Nanobody variants against a bacterial DUF433 protein

The target is a bacterial protein containing a DUF433 domain. Its binding site spans several helices, nearby loops and a strand close to the C-terminus.

Target sequence: MSSAETTERVPIHTDADGVVRVASTRVTLDTIVAAFDAGATAEEIAQQYPSVALADVYSVITYYLRHQSDVCAYLQKRQQQAATVRQENERRFPPSGVRERLLARRR

Starting nanobody: EVQLLESGGGLVQPGGSLRLSCAASGFTFSGYAMSWVRQAPGKGPEWVSGINRSSGLTYYADSVKGRFTISRDNSKNTLYLQMNSLRAEDTAVYYCAKDDYTLNGVIVDYRGQGTLVTVSS

This is the structural model for those sequences.
Amino acid sequence: MSSAETTERVPIHTDADGVVRVASTRVTLDTIVAAFDAGATAEEIAQQYPSVALADVYSVITYYLRHQSDVCAYLQKRQQQAATVRQENERRFPPSGVRERLLARRR
Amino acid sequence: EVQLLESGGGLVQPGGSLRLSCAASGFTFSGYAMSWVRQAPGKGPEWVSGINRSSGLTYYADSVKGRFTISRDNSKNTLYLQMNSLRAEDTAVYYCAKDDYTLNGVIVDYRGQGTLVTVSS
């Protein structure tokens, strides 16, 4: 049966080190998800990471929203792996896996 | 308008426990990552812990890792911080914060009155 459904591949791939990246870019799934969870629009994300097409940003966000448990499990492993490397390299490099944050108090 | 109301602070002895709560309103709570920030007397603010929208990811400053547990209940619009094995250096005003994306990075926006935690013998 020719289904009325269409399928579209999510523009992510896993590299040799197990890191999930967006399309043909070096931008990680981690980066897109972190920005989105902080309230970024897809347009803001594409503007900050111009190597990633806007359509690919939307596709990755959709994938995240539909597969939150799988994506979070992946990102949790990434966080734990980054912490292990950081313990070994802590004296030389900023911690990895910790989100960069700007502390602000609004009134 | 975003409103964040912290509670649960108090005076506790070293090694004790406290659970902080933050009631959130004025935004779709379940759509945003949230954080705890603390400010000790005479010091600048310090990010303590963060959690993504679904609770599937939690983050901790090295100083609290293994002792503090962040959680959220999206059905109650409430953020929590379970603090165990408290130490004198944990004495601070604790603030609930909503993460906000900007072109300069993620802003951890704390705006409530905070709740005072004092760890003292």

Every structure and binding effect described here is computed, not measured. Numbering is sequential along each chain, following no antibody scheme. All swaps are in the binder, and target residues are always marked as such. Each mutant is made from the running best, initially the starting nanobody.

Does Leu103Trp/Tyr110Phe reduce how well the binder holds the target? Yes, the predicted hold is far weaker. In CDR3, Leu103 only grazes target Gln48, while Tyr110 lies against target Leu103, Ala104 and Arg105, sharing a backbone hydrogen bond with that alanine. The mutant has no reliable pose, and the effect of tryptophan's bulk cannot be separated from that of the missing hydroxyl.

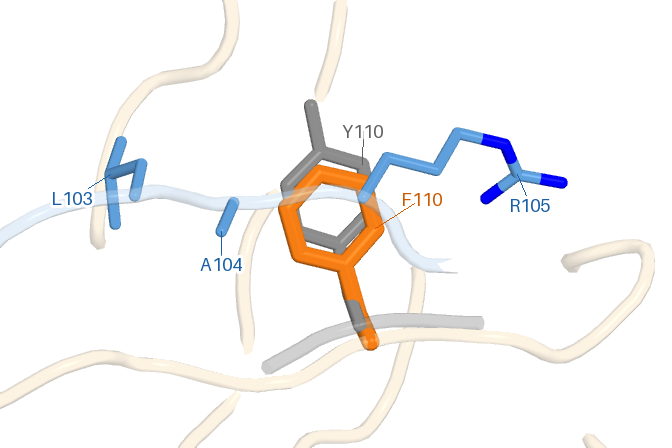
Tyr110Phe, overlaid on the earlier pose, with the old side chain gray, the new one orange and target Leu103, Ala104 and Arg105 blue. Dashes in these pictures mark polar contacts in a single prediction; only those that persist from model to model count as bonds in the text.

Is binding lost with Leu103Gly? No, predicted binding is gained, and this becomes the running best. Glycine, like leucine, only brushes target Gln48. Elsewhere, framework Asp62 loses an unfavorable approach to target Glu90, and Val106 loses a backbone hydrogen bond to target Leu102. Glycine's flexibility may let CDR3 settle more comfortably.

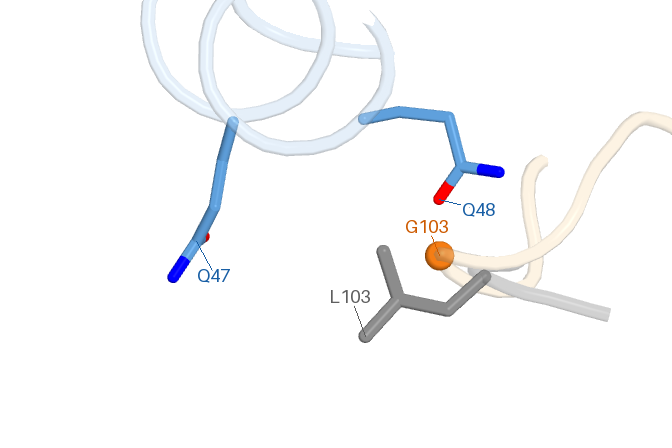
Leu103Gly beside target Gln47 and Gln48.

If the running best acquires Tyr110Gln, which way does binding move? Downward, the prediction says. Tyr110 now forms backbone hydrogen bonds with target Ala104 and Arg106 and rests against target Ala104 and Arg105. Glutamine keeps no steady contact, and the pose shifts. The aromatic ring probably helps hold the two backbones together.

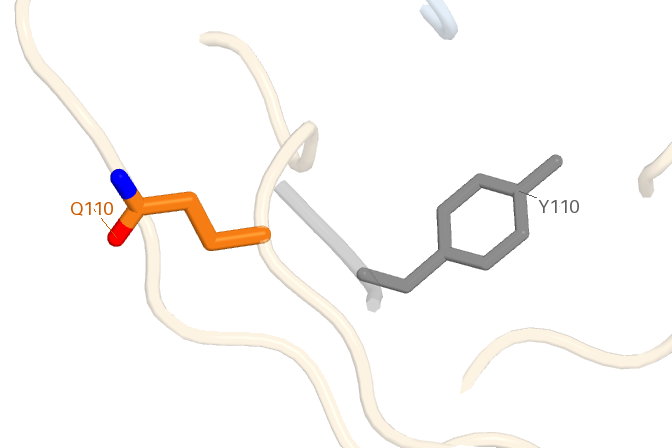
Tyr110Gln, with the old binder overlaid on the new pose.

Is Asn52Leu/Val106Pro worse at binding than the running best? Yes, it is predicted to be far worse, with no dependable pose. Beforehand, CDR2's Asn52 lightly touches target Asp37, Tyr64 and Cys72, and CDR3's Val106 sits against target Ala38. Leucine removes a polar group and proline constrains the backbone, so either could be responsible.

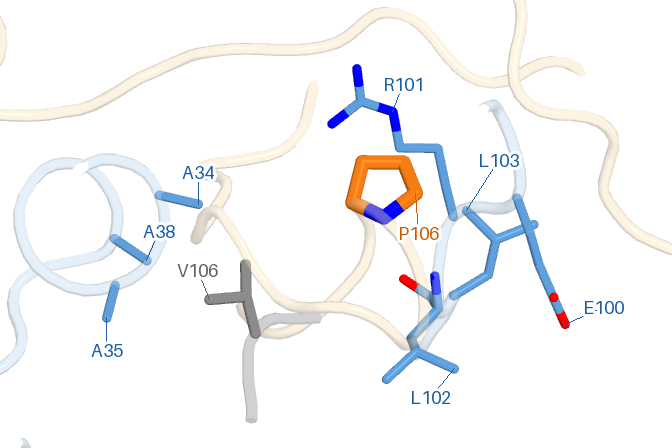
Val106Pro, overlaid on the earlier pose, near target Ala38, Arg101 and Leu102.

Is binding better after Leu57Tyr, or not? It is not: computed binding is much worse. Leu57 in CDR2 nestles against a helix at target Cys72, Leu75 and Gln76, whereas the mutant cannot be placed with confidence. A long, rigid ring may not fit where leucine does.

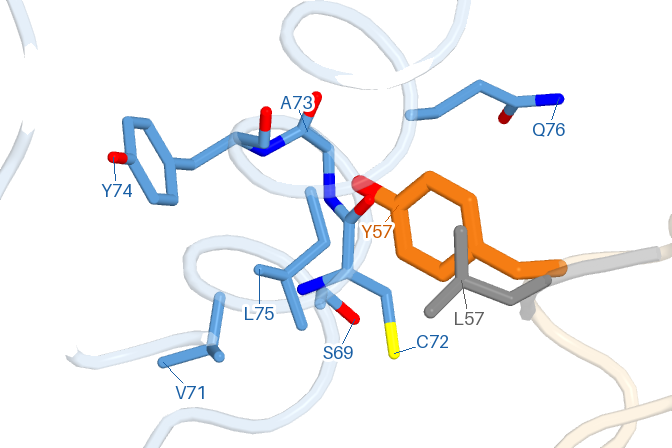
Leu57Tyr, overlaid on the earlier pose, near target Cys72, Leu75 and Gln76.

Does Ser54Tyr/Asp99Ala loosen the binder's hold? No, the modelled hold becomes far firmer, and both swaps are carried forward. Ser54 in CDR2 scarcely reaches target Gln68 and Cys72, but tyrosine packs against both and against target Tyr64. Position 99 in CDR3 keeps its contact with target Ala38 while shedding a charge. Both the added packing and the better nonpolar match may contribute.

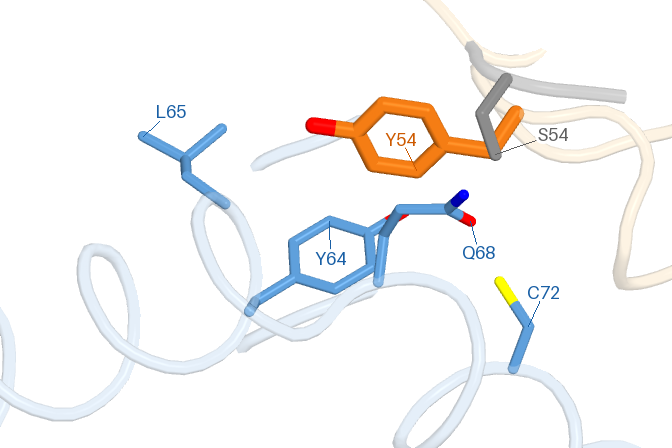
Ser54Tyr beside target Tyr64, Leu65, Gln68 and Cys72.

Is binding lost with Arg53Ala/Ile107Asp? Yes, predicted binding declines sharply, leaving no trustworthy pose. Arg53 in CDR2 lies against target Phe36 and forms a salt bridge with target Asp37, which alanine cannot do. Ile107 in CDR3 only skims target Arg101. Losing the bridge is a plausible cause, though the new aspartate may also cost something.

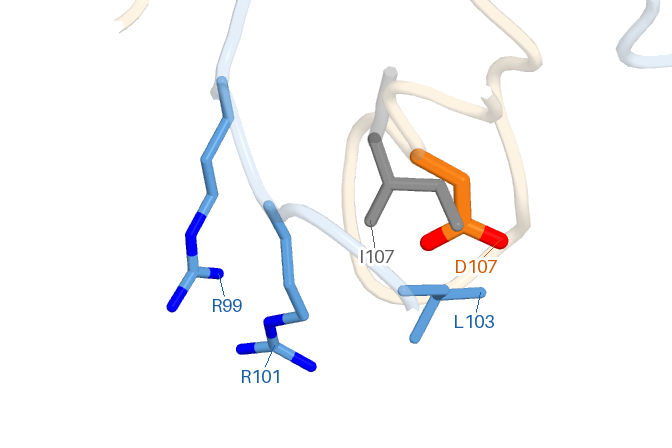
Ile107Asp, overlaid on the earlier pose, near target Arg99, Arg101 and Leu103.

Which direction would binding move with Tyr32Ile? Probably nowhere, as the prediction stays about flat and the running best stands. Tyr32 in CDR1 covers target Ala38 and Gly39, and isoleucine retains only the alanine contact. A smaller nonpolar side chain seems sufficient here.

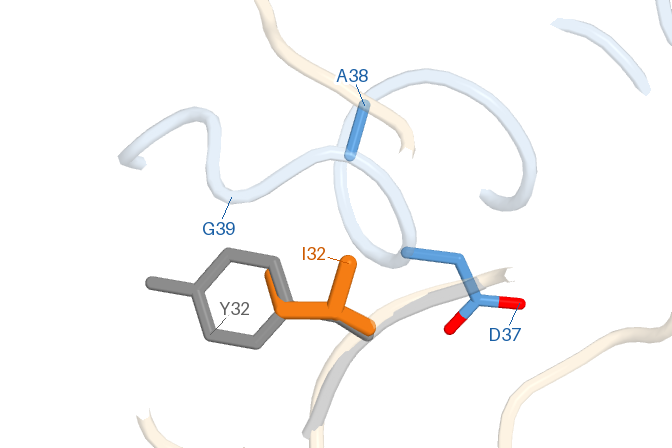
Tyr32Ile beside target Asp37, Ala38 and Gly39.

Is the Leu57Lys mutant a poorer binder than the running best? Yes, it is computed to be far poorer. Leucine's contacts with target Leu75 and Gln76 give way to an uncertain pose. Together with the tyrosine result, this suggests that the patch prefers a compact, uncharged side chain.

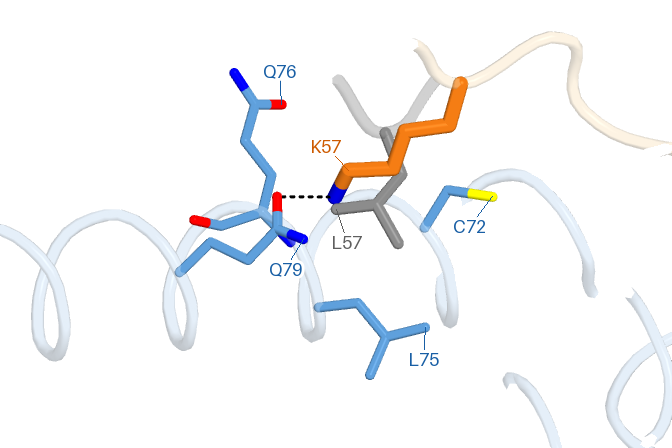
Leu57Lys beside target Cys72, Leu75, Gln76 and Gln79.

Is binding better after Asn52Glu/Gly56Ala, or not? No, it is expected to be much worse, and no convincing pose emerges. In the running best, Asn52 hydrogen-bonds to target Tyr64, and nearby Gly56 grazes target Cys72 and Gln76. Glutamate might disrupt that bond and repel target Asp37, but its effect is not isolated from the alanine's.

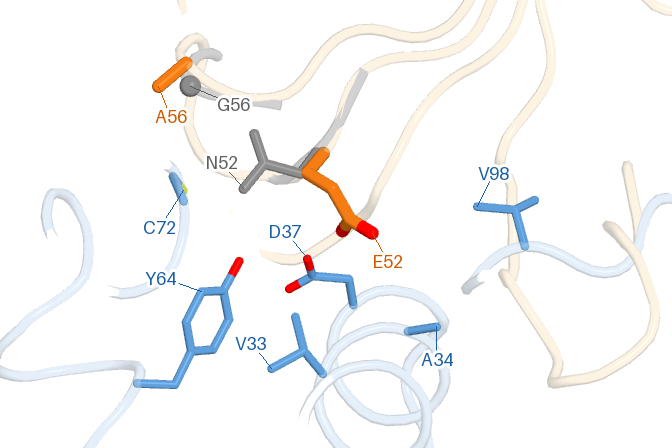
Asn52Glu/Gly56Ala, overlaid on the earlier pose, near target Asp37, Tyr64 and Cys72.

Does Tyr101Leu weaken the hold on the target? Yes, the predicted hold is greatly reduced. Tyr101 in CDR3 spreads over target Ala35, Ala38, Ala40 and Glu44, with a backbone hydrogen bond to target Ala38. The mutant has no reliable placement. Leucine's branched shape may fit poorly, although the contacts do not establish why.

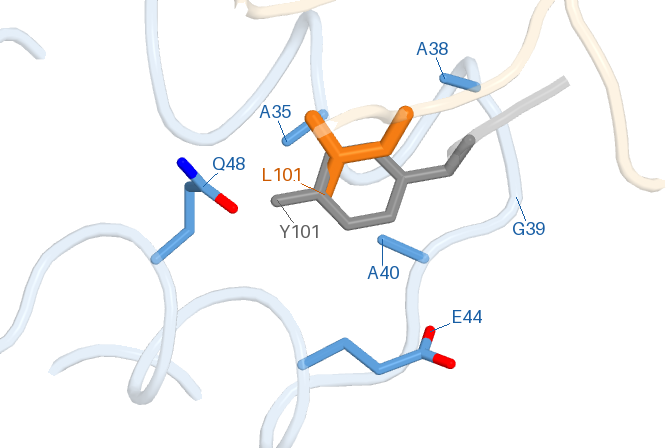
Tyr101Leu beside target Ala35, Ala38, Ala40 and Glu44.

Is binding lost with Tyr59Lys/Asp100Ser? No, computed binding improves, making this the running best. Lysine in CDR2 keeps tyrosine's contact with target Gln79, and serine in CDR3, like aspartate, hardly touches target Ala38. Framework Val37 gains packing against target Leu103. However, Lys59 approaches target Arg101 and Asp62 approaches target Glu90, both like-charge pairings, so the contacts do not clearly explain the gain.

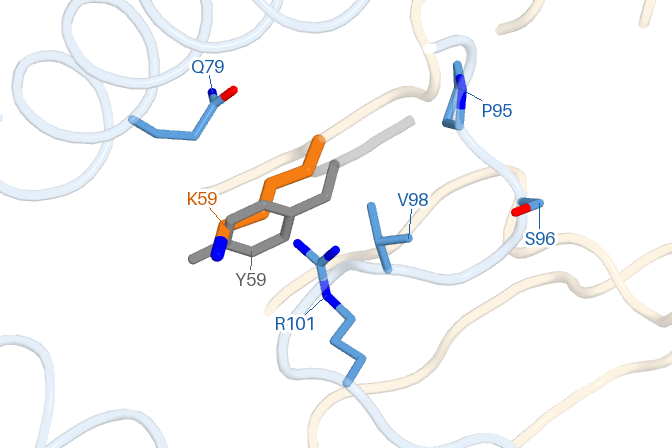
Tyr59Lys beside target Gln79, Val98 and Arg101.

If the running best acquires Gly56Asn/Tyr110Val, where does binding go? Steeply downward, by prediction. Asn56 packs against target Cys72, which glycine only brushes, but Val110 trades tyrosine's backbone bonds and packing for a contact with target Leu102. The pose shifts, Val37 and Pro45 leave target Leu103, and Asn52 loses its bond to target Tyr64. The resemblance to Tyr110Gln suggests that the missing ring contributes.

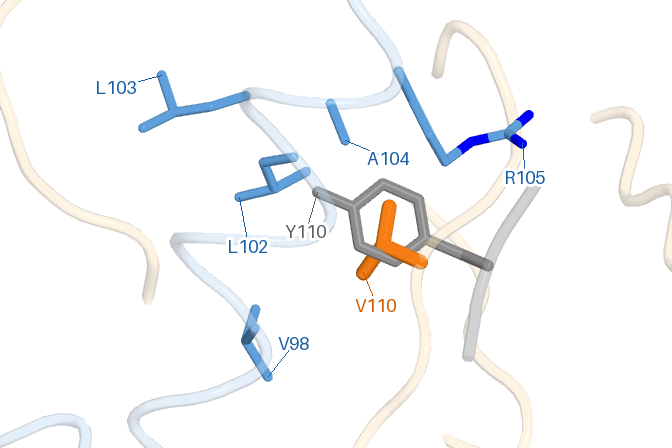
Tyr110Val near target Leu102, Leu103, Ala104 and Arg105.

Is Tyr101Ala worse at binding than the running best? No, it is predicted to be roughly equivalent, and it is not adopted. Alanine gives up target Ala35 and Glu44 but keeps the backbone bond and the packing against target Ala38 and Ala40. The ring thus appears dispensable, which points to shape as leucine's problem.

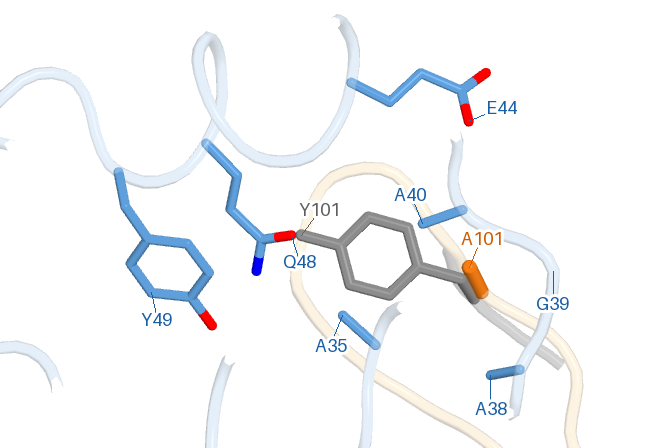
Tyr101Ala beside target Ala35, Ala38, Ala40 and Glu44.

Is binding better after Gly56Leu/Tyr101Phe, or not? Modelled binding is essentially unchanged, so neither swap is kept. Leu56 replaces glycine's glancing contacts with packing against target Gln68 and Cys72, while Phe101 retains tyrosine's contacts and adds target Gln48. These gains may be offset as Tyr54 leaves target Cys72 and Asp109 loses its salt bridge to target Arg106.

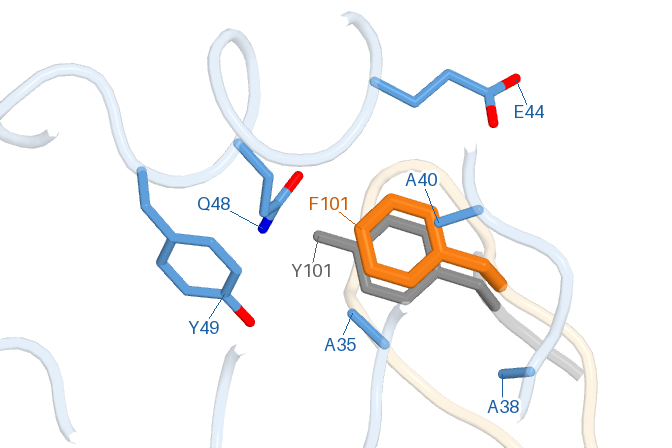
Tyr101Phe beside target Ala35, Ala38, Glu44 and Gln48.

Does Ile107Gly reduce the binder's hold? No, the predicted hold is about the same, and the running best remains. Isoleucine leans on target Leu102, whereas glycine makes no lasting contact. Val37 and Pro45 also leave target Leu103, while Val106 gains target Ala34. The isoleucine side chain apparently contributes little overall.

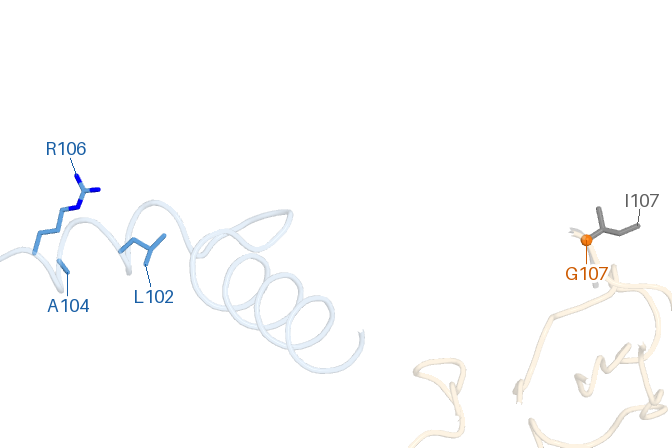
Ile107Gly beside target Leu102, Ala104 and Arg106.

Is binding lost with Tyr54Val/Ser100Thr? Yes, computed binding declines. Valine keeps target Gln68 but loses tyrosine's reach to target Tyr64 and Cys72, while threonine, like serine, merely grazes target Ala38. Reduced packing at position 54 is the likelier cause, though the swaps are not tested separately.

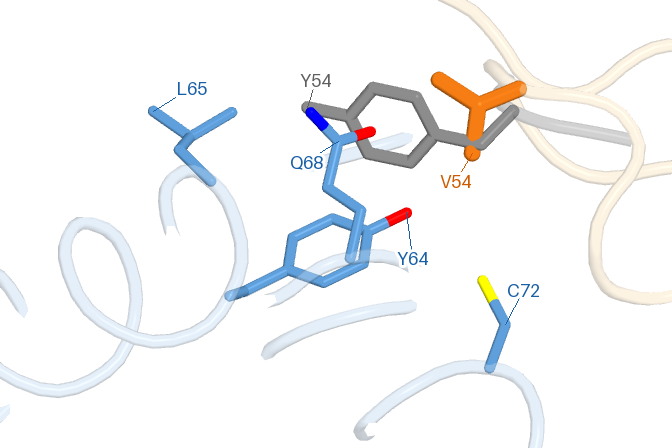
Tyr54Val beside target Tyr64, Leu65, Gln68 and Cys72.

The best design overall carries Ser54Tyr/Tyr59Lys/Asp99Ala/Asp100Ser/Leu103Gly and is predicted to bind far better than the start.

Final sequence: EVQLLESGGGLVQPGGSLRLSCAASGFTFSGYAMSWVRQAPGKGPEWVSGINRYSGLTKYADSVKGRFTISRDNSKNTLYLQMNSLRAEDTAVYYCAKASYTGNGVIVDYRGQGTLVTVSS

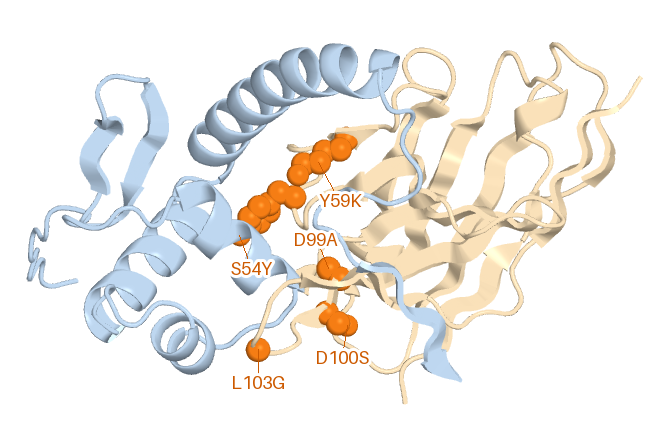
The final complex, with the target pale blue, the binder pale orange and the side chains that differ from the start as orange spheres.

The predictions favor a binder that pairs CDR3 with the target's strand while CDR2 packs against its helices. Along the strand, that means backbone hydrogen bonds from Val108 and Tyr110, with the tyrosine side chain retained. Against the helices, it means a large aromatic at 54, a compact nonpolar leucine at 57, and probably Asn52 and Arg53 as polar partners for target Tyr64 and Asp37. The predictions also favor glycine at binder position 103 and, on the evidence of paired swaps only, lysine at 59 and small neutral residues at 99 and 100.

Binder positions 32 and 107 tolerate smaller residues, and 101 accepts an aromatic ring or alanine. The predictions argue against leucine at 101, tyrosine or lysine at 57, and giving up the ring at 110.